The target is a DUF952 domain-containing protein from Alphaproteobacteria, with the sequence: MRTIYKICDAAAWRDAERAAVYRGSADDARDGFIHFSTAPQLAGTLARHYAGKADLKLIAVDAAALGDRLRWEPSRGGELFPHLYGELPISAVTGVHDLATRPDGSHLVPELAP

The starting design is an 88-residue minibinder, with the sequence: SSAEELREKLRLTEQYQQRLRHLLRRTQYRYQEKRRAFQMEGPGLPPGERRRQREEIEALRDHIEDLRERIRDLEELERELREELRRQ

Backbone model:
């Protein structure tokens, strides 16, 4: 079993819970897929895209639950990232964590299963 | 085998590159449509709406630049994978 992670605004996650589905961020919509990260990729994702941002959720998802819509595609460094072509059903979520910030604005990533 | 892994990664790279090129073409088309509409209707819009539409056009231009950079990076990766495959 492989867990993948989505970082999103807490407000967007509350909306997704009410709708029973997460449709992605504005950036995800313009790209046509929801961006995920593996556990080792999270620090880089946070540094590149979320520096200084607060009120974030870290959403753990079972990659196997997403089927063929989940594709592993190379990004700017050739590293494969999980991209979901479609909506994320809440039923695929295995955990939701608050992503705390340090005093310098960086994020405290919780201990995650591989 | 190592060659099989390289061929699969090359296939994934080519497929993803094709998808990004398709997205680039659609984004370029949308950008031109928005620019044309703004040129025709922009002077008659309230200033706040005019600013919002200008920002939307700028965001499309930035997305085009981002897509071009991503495609360029994938072209480089493709070349590297093909070279490595030749060494197998």
């Amino acid at each position: 079993m492989r867990t993948i992670y989505k970082i999103c605004d807490a407000a967007a996650w509350r909306d997704a819970e009410r709708a029973a589905v997460y449709r992605g961020s504005a950036d995800d919509a313009r790209d046509g897929f929801i961006h995920f990260s593996t556990a080792p990729q999270l620090a880089g994702t946070l540094a590149r895209h979320y520096a200084g941002k607060a009120d974030l959720k870290l959403i753990a998802v079972d990659a196997a639950a997403l089927g063929d819509r989940l594709r592993w595609e190379p990004s700017r460094g050739g590293e494969l990232f999980p991209h979901l072509y479609g909506e994320l059903p809440i039923s695929a979520v295995t955990g939701v964590h608050d992503l705390a910030t340090r005093p310098d604005g960086s994020h405290l990533v919780p201990e995650l299963a591989p | 085998s190592s060659a099989e892994e390289l061929r699969e990664k090359l296939r994934l790279t080519e497929q993803y590159q094709q998808r990004l090129r398709h997205l680039l073409r659609r984004t370029q088309y949308r950008y031109q449509e928005k620019r044309r509409a703004f040129q025709m209707e922009g002077p008659g819009l309230p200033p706040g709406e005019r600013r919002r539409q200008r920002e939307e056009i700028e965001a499309l231009r930035d997305h085009i630049e981002d897509l071009r950079e991503r495609i360029r990076d994938l072209e480089e990766l493709e070349r590297e994978l093909r070279e490595e495959l030749r060494r197998q």

On the target, the site comprises R30, D31 and F33, the strand and loop running from R71 to L80, and the strand residues H83 and Y85. The binder meets it with two helices. From helix 1, Y16 lies against target F33, E73, P74 and H83, while T13, R19 and L23 reach P74, Y85 and D31, respectively. From helix 2, H63 and R70 engage target D31, E69 and D73 meet R76, and L74 and L77 rest on P74.

All structures here are computed, and every outcome is a prediction drawn from scoring a modelled interface, not a measurement. Each round introduces substitutions into the parent, the best design so far.

## Round 1: T13F and H63Y

Together, T13F and H63Y are predicted to be strongly deleterious. Binder F13 keeps the contact with target P74 and adds L80, while Y63 retains the histidine's contacts with target R30 and D31 and adds a hydrogen bond to the R30 backbone. However, the binder shifts, losing the hydrogen bond from its K9 to the target G78 backbone and the contact of its Y16 with H83. The larger rings may gain local contacts at the expense of the overall fit.

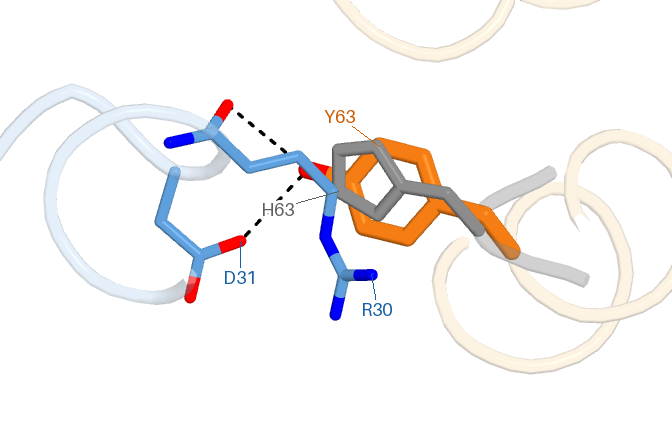
H63Y is shown beside target R30 and D31, with the old side chain gray, the new one orange and the target residues blue. Here and below, any dashes link polar atoms that lie close in one sampled model; the text follows the consensus of the predictions, so the two can differ.

## Round 2: R19K and D73Y

With R19K and D73Y, the modelled interaction gets much weaker. In the parent, R19 forms a salt bridge with target E73 and a hydrogen bond with Y85, and D73 lies against target R76. The variant cannot be placed reliably. Lysine's shorter reach and the loss of an acid beside R76 are both plausible causes.

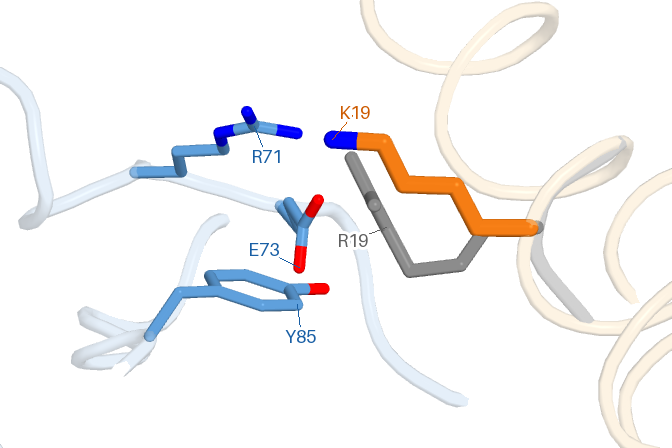
R19K is shown near target R71, E73 and Y85, with the variant laid onto the parent's pose.

## Round 3: K9Y and R19Y

The variant carrying K9Y and R19Y is far inferior by the score. It replaces the binder lysine that bonds to the target G78 backbone and the arginine that pairs with target E73. No dependable binding mode emerges, perhaps because rigid, neutral rings fit poorly where flexible cations sit.

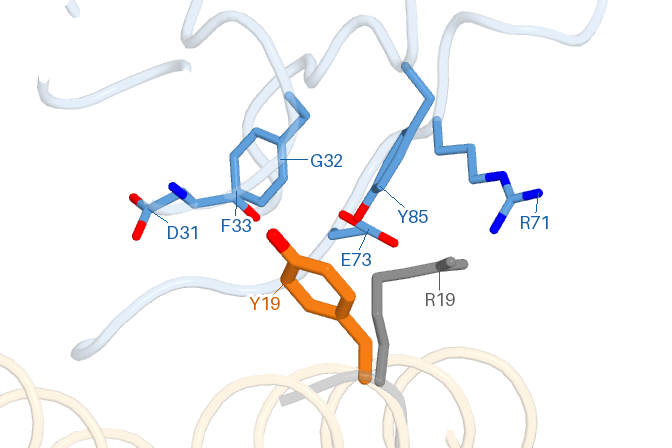
R19Y, overlaid on the parent's pose, is shown with target D31, G32, F33, R71, E73 and Y85.

## Round 4: Y16Q and L77K

Y16Q and L77K are predicted to destabilize the complex greatly. Glutamine removes the binder's ring from target F33, E73, P74 and H83, and lysine puts a charge where L77 covers target P74 and G78. Both probably sacrifice nonpolar packing, although the model is too uncertain to show new contacts.

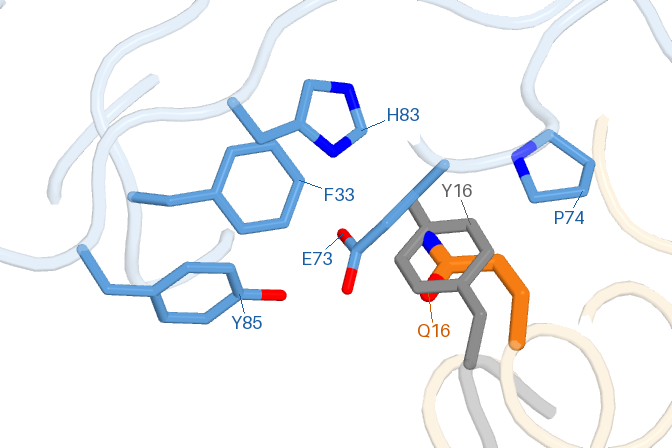
Y16Q is shown among target F33, E73, P74, H83 and Y85.

## Round 5: L12E and L23I

Pairing L12E with L23I is computed to be highly unfavorable. The parent's L12 only grazes target W72 and P74, and its L23 rests against D31. The variant has no well-defined position on the target. A carboxylate near nonpolar rings could be responsible, as could isoleucine's branching close to the helix backbone.

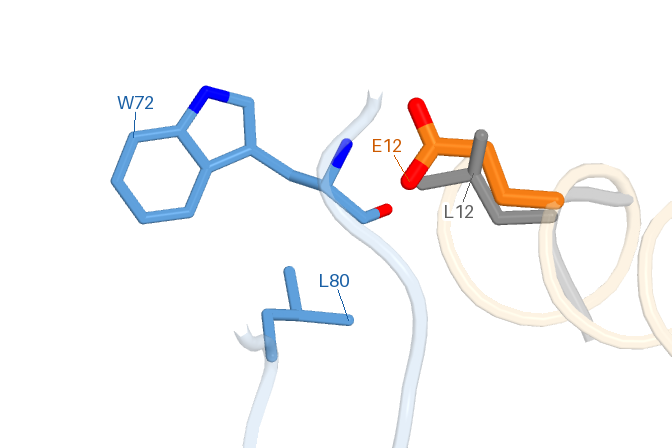
L12E is shown near target W72 and L80, with the variant superimposed on the parent's pose.

## Round 6: D66Y and L77M

D66Y and L77M make the modelled interaction much weaker. Binder D66 has no persistent partner on the target, whereas L77 meets P74 and G78. Tyrosine adds bulk and methionine adds flexibility, but without a reliable pose the contacts cannot explain the result. The starting design remains the parent.

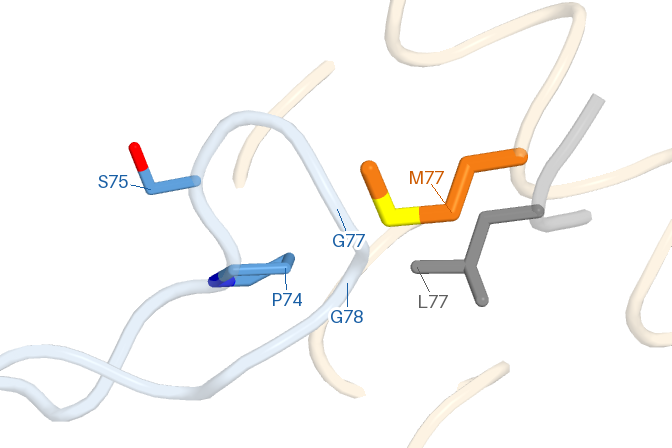
L77M is shown beside target P74, S75, G77 and G78.

## Round 7: A37Q and L77W

A37Q and L77W are predicted to stabilize the complex, and both are carried forward. Binder position 37 makes no lasting target contact before or after. At position 77, leucine's contacts with target P74 and G78 give way to tryptophan's with G77 and G78. Glycines leave the backbone exposed, offering a surface that suits a flat indole, so L77W is the likelier contributor, though it is not tested alone.

Elsewhere, binder R19 trades its salt bridge to E73 and hydrogen bond to Y85 for a hydrogen bond to the target D31 backbone, and binder K9 releases G78. Those original polar contacts thus appear dispensable in this setting.

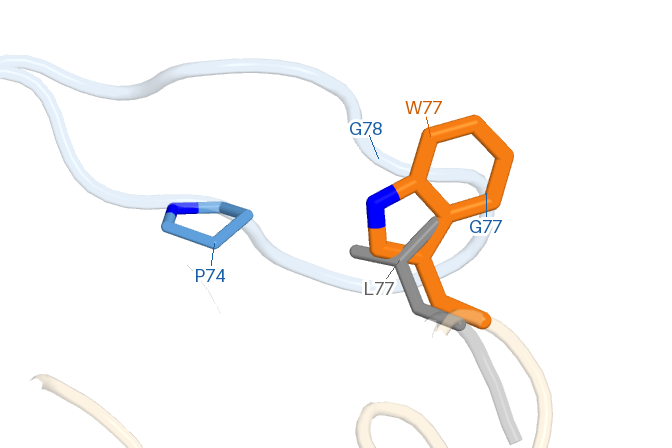
L77W is shown beside target P74, G77 and G78.

## Round 8: Y16H, R70E and L74F

Against the new parent, the combination of Y16H, R70E and L74F is far inferior by the score. R70E turns the binder's salt bridge with target D31 into a potential repulsion. Y16H shrinks the ring beside target F33, and L74F enlarges the side chain on target P74. Any of these could contribute, and the variant's placement is unresolved.

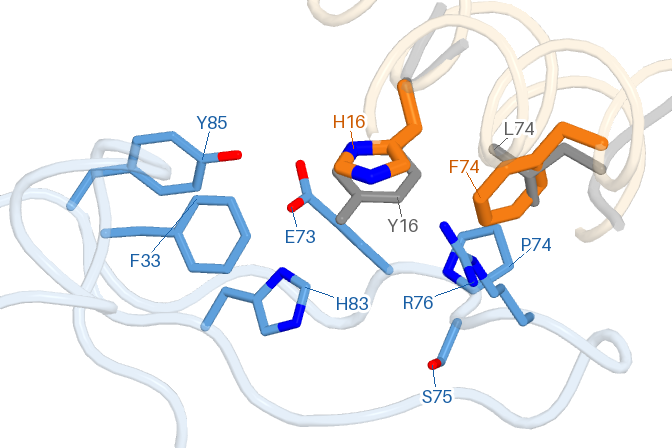
Y16H and L74F are shown with target F33, E73, P74, S75, R76, H83 and Y85.

## Round 9: T13W and Y16H

T13W with Y16H is predicted to be deleterious. Binder W13 extends beyond target P74 to G78 and L80, while H16 keeps target F33, E73 and P74 but loses H83. Binder L12 gains contact with L80 and R19 regains its hydrogen bond to Y85, but the parent's salt bridge from D73 to target R76 breaks. As in round 1, extra contacts from a ring at position 13 seem not to offset losses elsewhere.

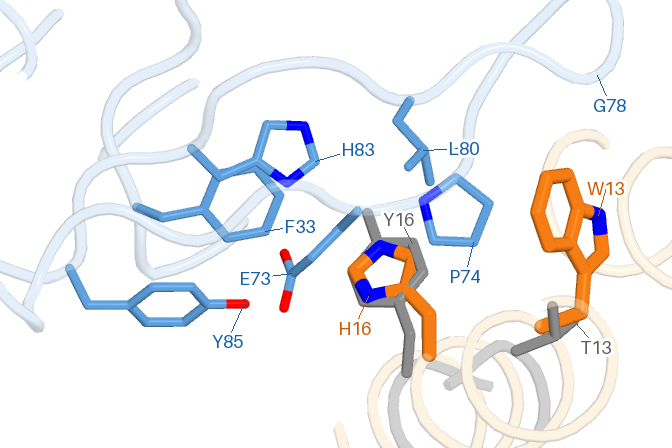
Y16H and T13W are shown with target F33, E73, P74, G78, L80, H83 and Y85.

## Round 10: L12S, L23M and E69R

The modelled interaction becomes far weaker with L12S, L23M and E69R. In the parent, L12 contacts target P74, L23 contacts D31, and E69 brushes R76. The variant sits differently, with M23 against target G95, V96 and H97, S12 just reaching A20 and I90, and R69 without a steady partner. Lost nonpolar surface and a positive charge near R76 may disfavor the original site.

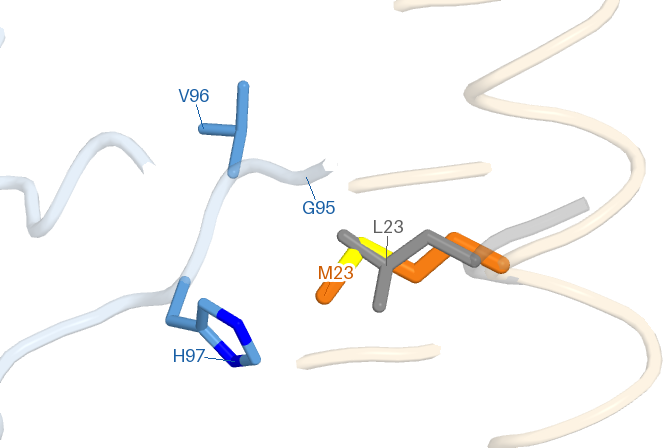
L23M is shown near target G95, V96 and H97, with the parent laid onto the new pose.

## Round 11: Y16V, E69K and L74V

Y16V, E69K and L74V are computed to be strongly unfavorable. The valines shorten the binder side chains that meet target F33, P74 and H83, and valine suits helices poorly. The lysine again brings a like charge toward target R76. These reasons remain inferences, as no trustworthy pose is obtained.

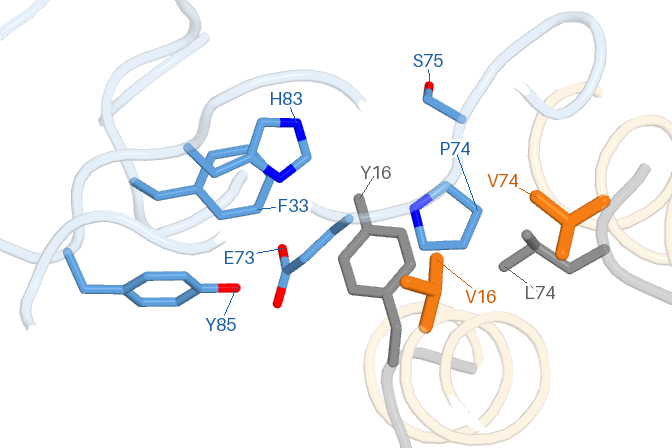
Y16V and L74V are shown with target F33, E73, P74, S75, H83 and Y85.

## Round 12: L23F, L67A and R70Q

Combining L23F, L67A and R70Q is predicted to destabilize the complex severely. All three binder positions face target D31: L23 lies against it, L67 skims it, and R70 pairs with its charge. The variant's orientation is uncertain, possibly because the packing around D31 is reshaped just as its countercharge is removed.

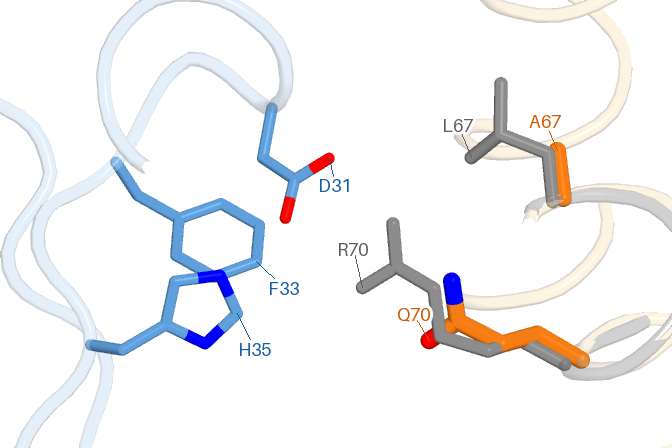
R70Q and L67A, overlaid on the parent's pose, are shown with target D31, F33 and H35.

## Round 13: K9L, L45A and Q53M

The variant with K9L, L45A and Q53M is superior by the score and becomes the parent. These binder positions lie in helix 1, the loop and helix 2, respectively, and none holds a steady target contact before or after. An effect on the binder's own fold is conceivable, but the contacts do not explain the gain.

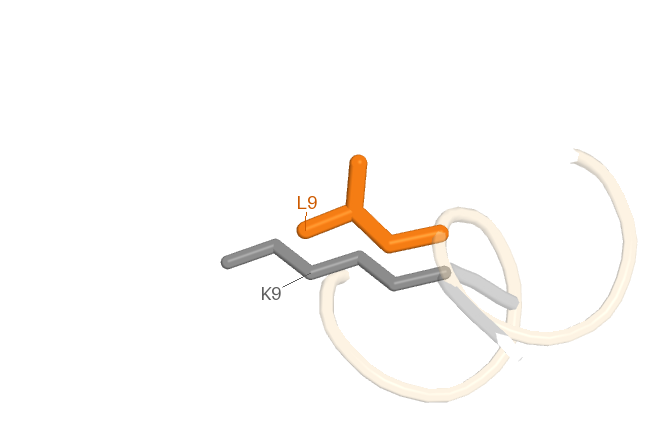
K9L is shown with no target residue close enough to be drawn.

## Round 14: Y16F and D73E

Y16F and D73E are predicted to be roughly neutral and are not kept. Binder F16 meets target F33, E73, P74 and H83 as tyrosine does, and binder E73 preserves the packing and salt bridge with target R76, although L12 loses its contact with target P74. This suggests that the ring at position 16 matters more than its hydroxyl, and that either acid can serve at binder position 73.

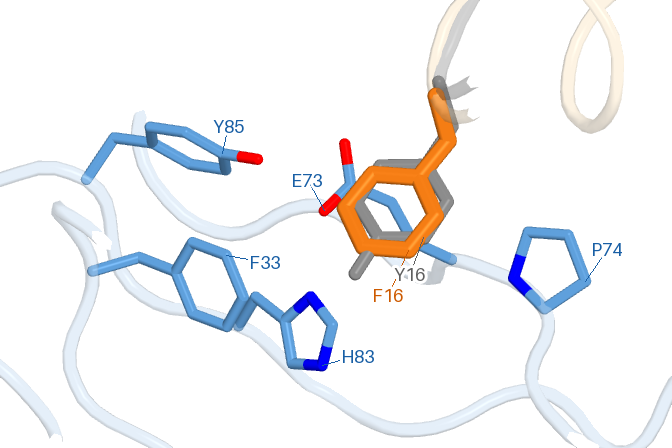
Y16F is shown among target F33, E73, P74, H83 and Y85.

## Round 15: L12I and K34A

With L12I and K34A, the modelled interaction gets stronger, and both substitutions enter the parent. Whereas binder L12 rests on target P74, I12 only brushes W72 and P74, and position 34 has no steady target contact in either form. Target P74 also gains contact with binder W77 while losing it with Y16. A better seating of the tryptophan may underlie the gain, but neither substitution can be credited alone.

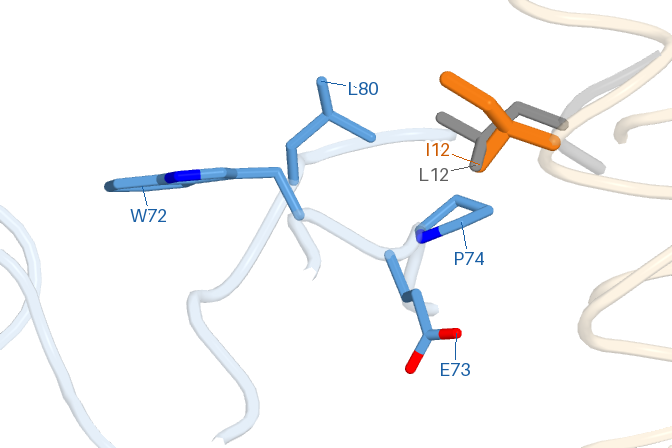
L12I is shown near target W72, E73, P74 and L80.

## Round 16: Y16R and L23K

Y16R and L23K are computed to be very unfavorable, so the parent stands. They replace the binder's ring on target F33, E73 and H83, and its leucine on D31, with flexible cations. No convincing pose results, which suggests that the nearby target acids do not compensate for the lost packing.

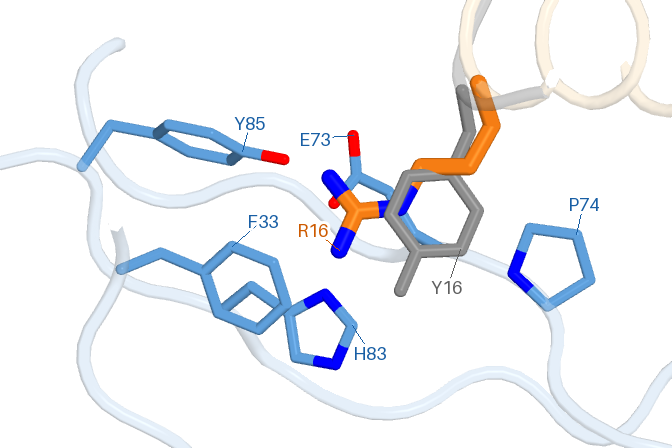
Y16R is shown with target F33, E73, P74, H83 and Y85, with the variant laid onto the parent's pose.

## The resulting design and the target's preferences

The best design is that of round 15, with the sequence: SSAEELRELLRITEQYQQRLRHLLRRTQYRYQEARRQFQMEGPGAPPGERRRMREEIEALRDHIEDLRERIRDLEEWERELREELRRQ

It carries K9L, L12I, K34A, A37Q, L45A, Q53M and L77W. It is far superior to the start by the score, and its interface is predicted with confidence.

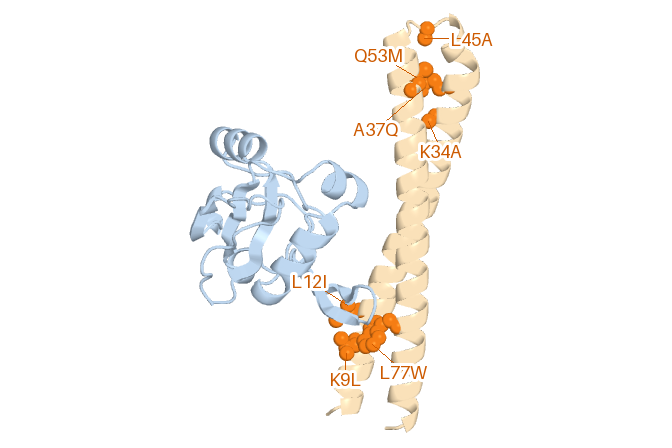
The final complex is shown with the target pale blue, the binder pale orange and the side chains that differ from the start as orange spheres.

The predictions favor a binder with a six-membered aromatic ring at position 16, against target F33, E73 and H83, and a tryptophan at 77, across target P74, G77 and G78. Binder T13 and L74 complete the packing on P74, with an aliphatic residue nearby at 12. Around target D31, the favored arrangement is leucine at 23, a hydrogen-bonding histidine at 63 and a salt-bridging arginine at 70, although binder D66 leaves a like charge close by. Binder R19 lies on target Y85, and an acid at binder position 73 faces target R76.

Because substitutions always come in combination, the warnings for individual positions are tentative. The predictions disfavor designs that put large rings at binder position 13, polar residues at 12, anything tried other than tyrosine or phenylalanine at 16, or positive charges at 69 or 77, as well as those that replace R19, L23, R70 or L74.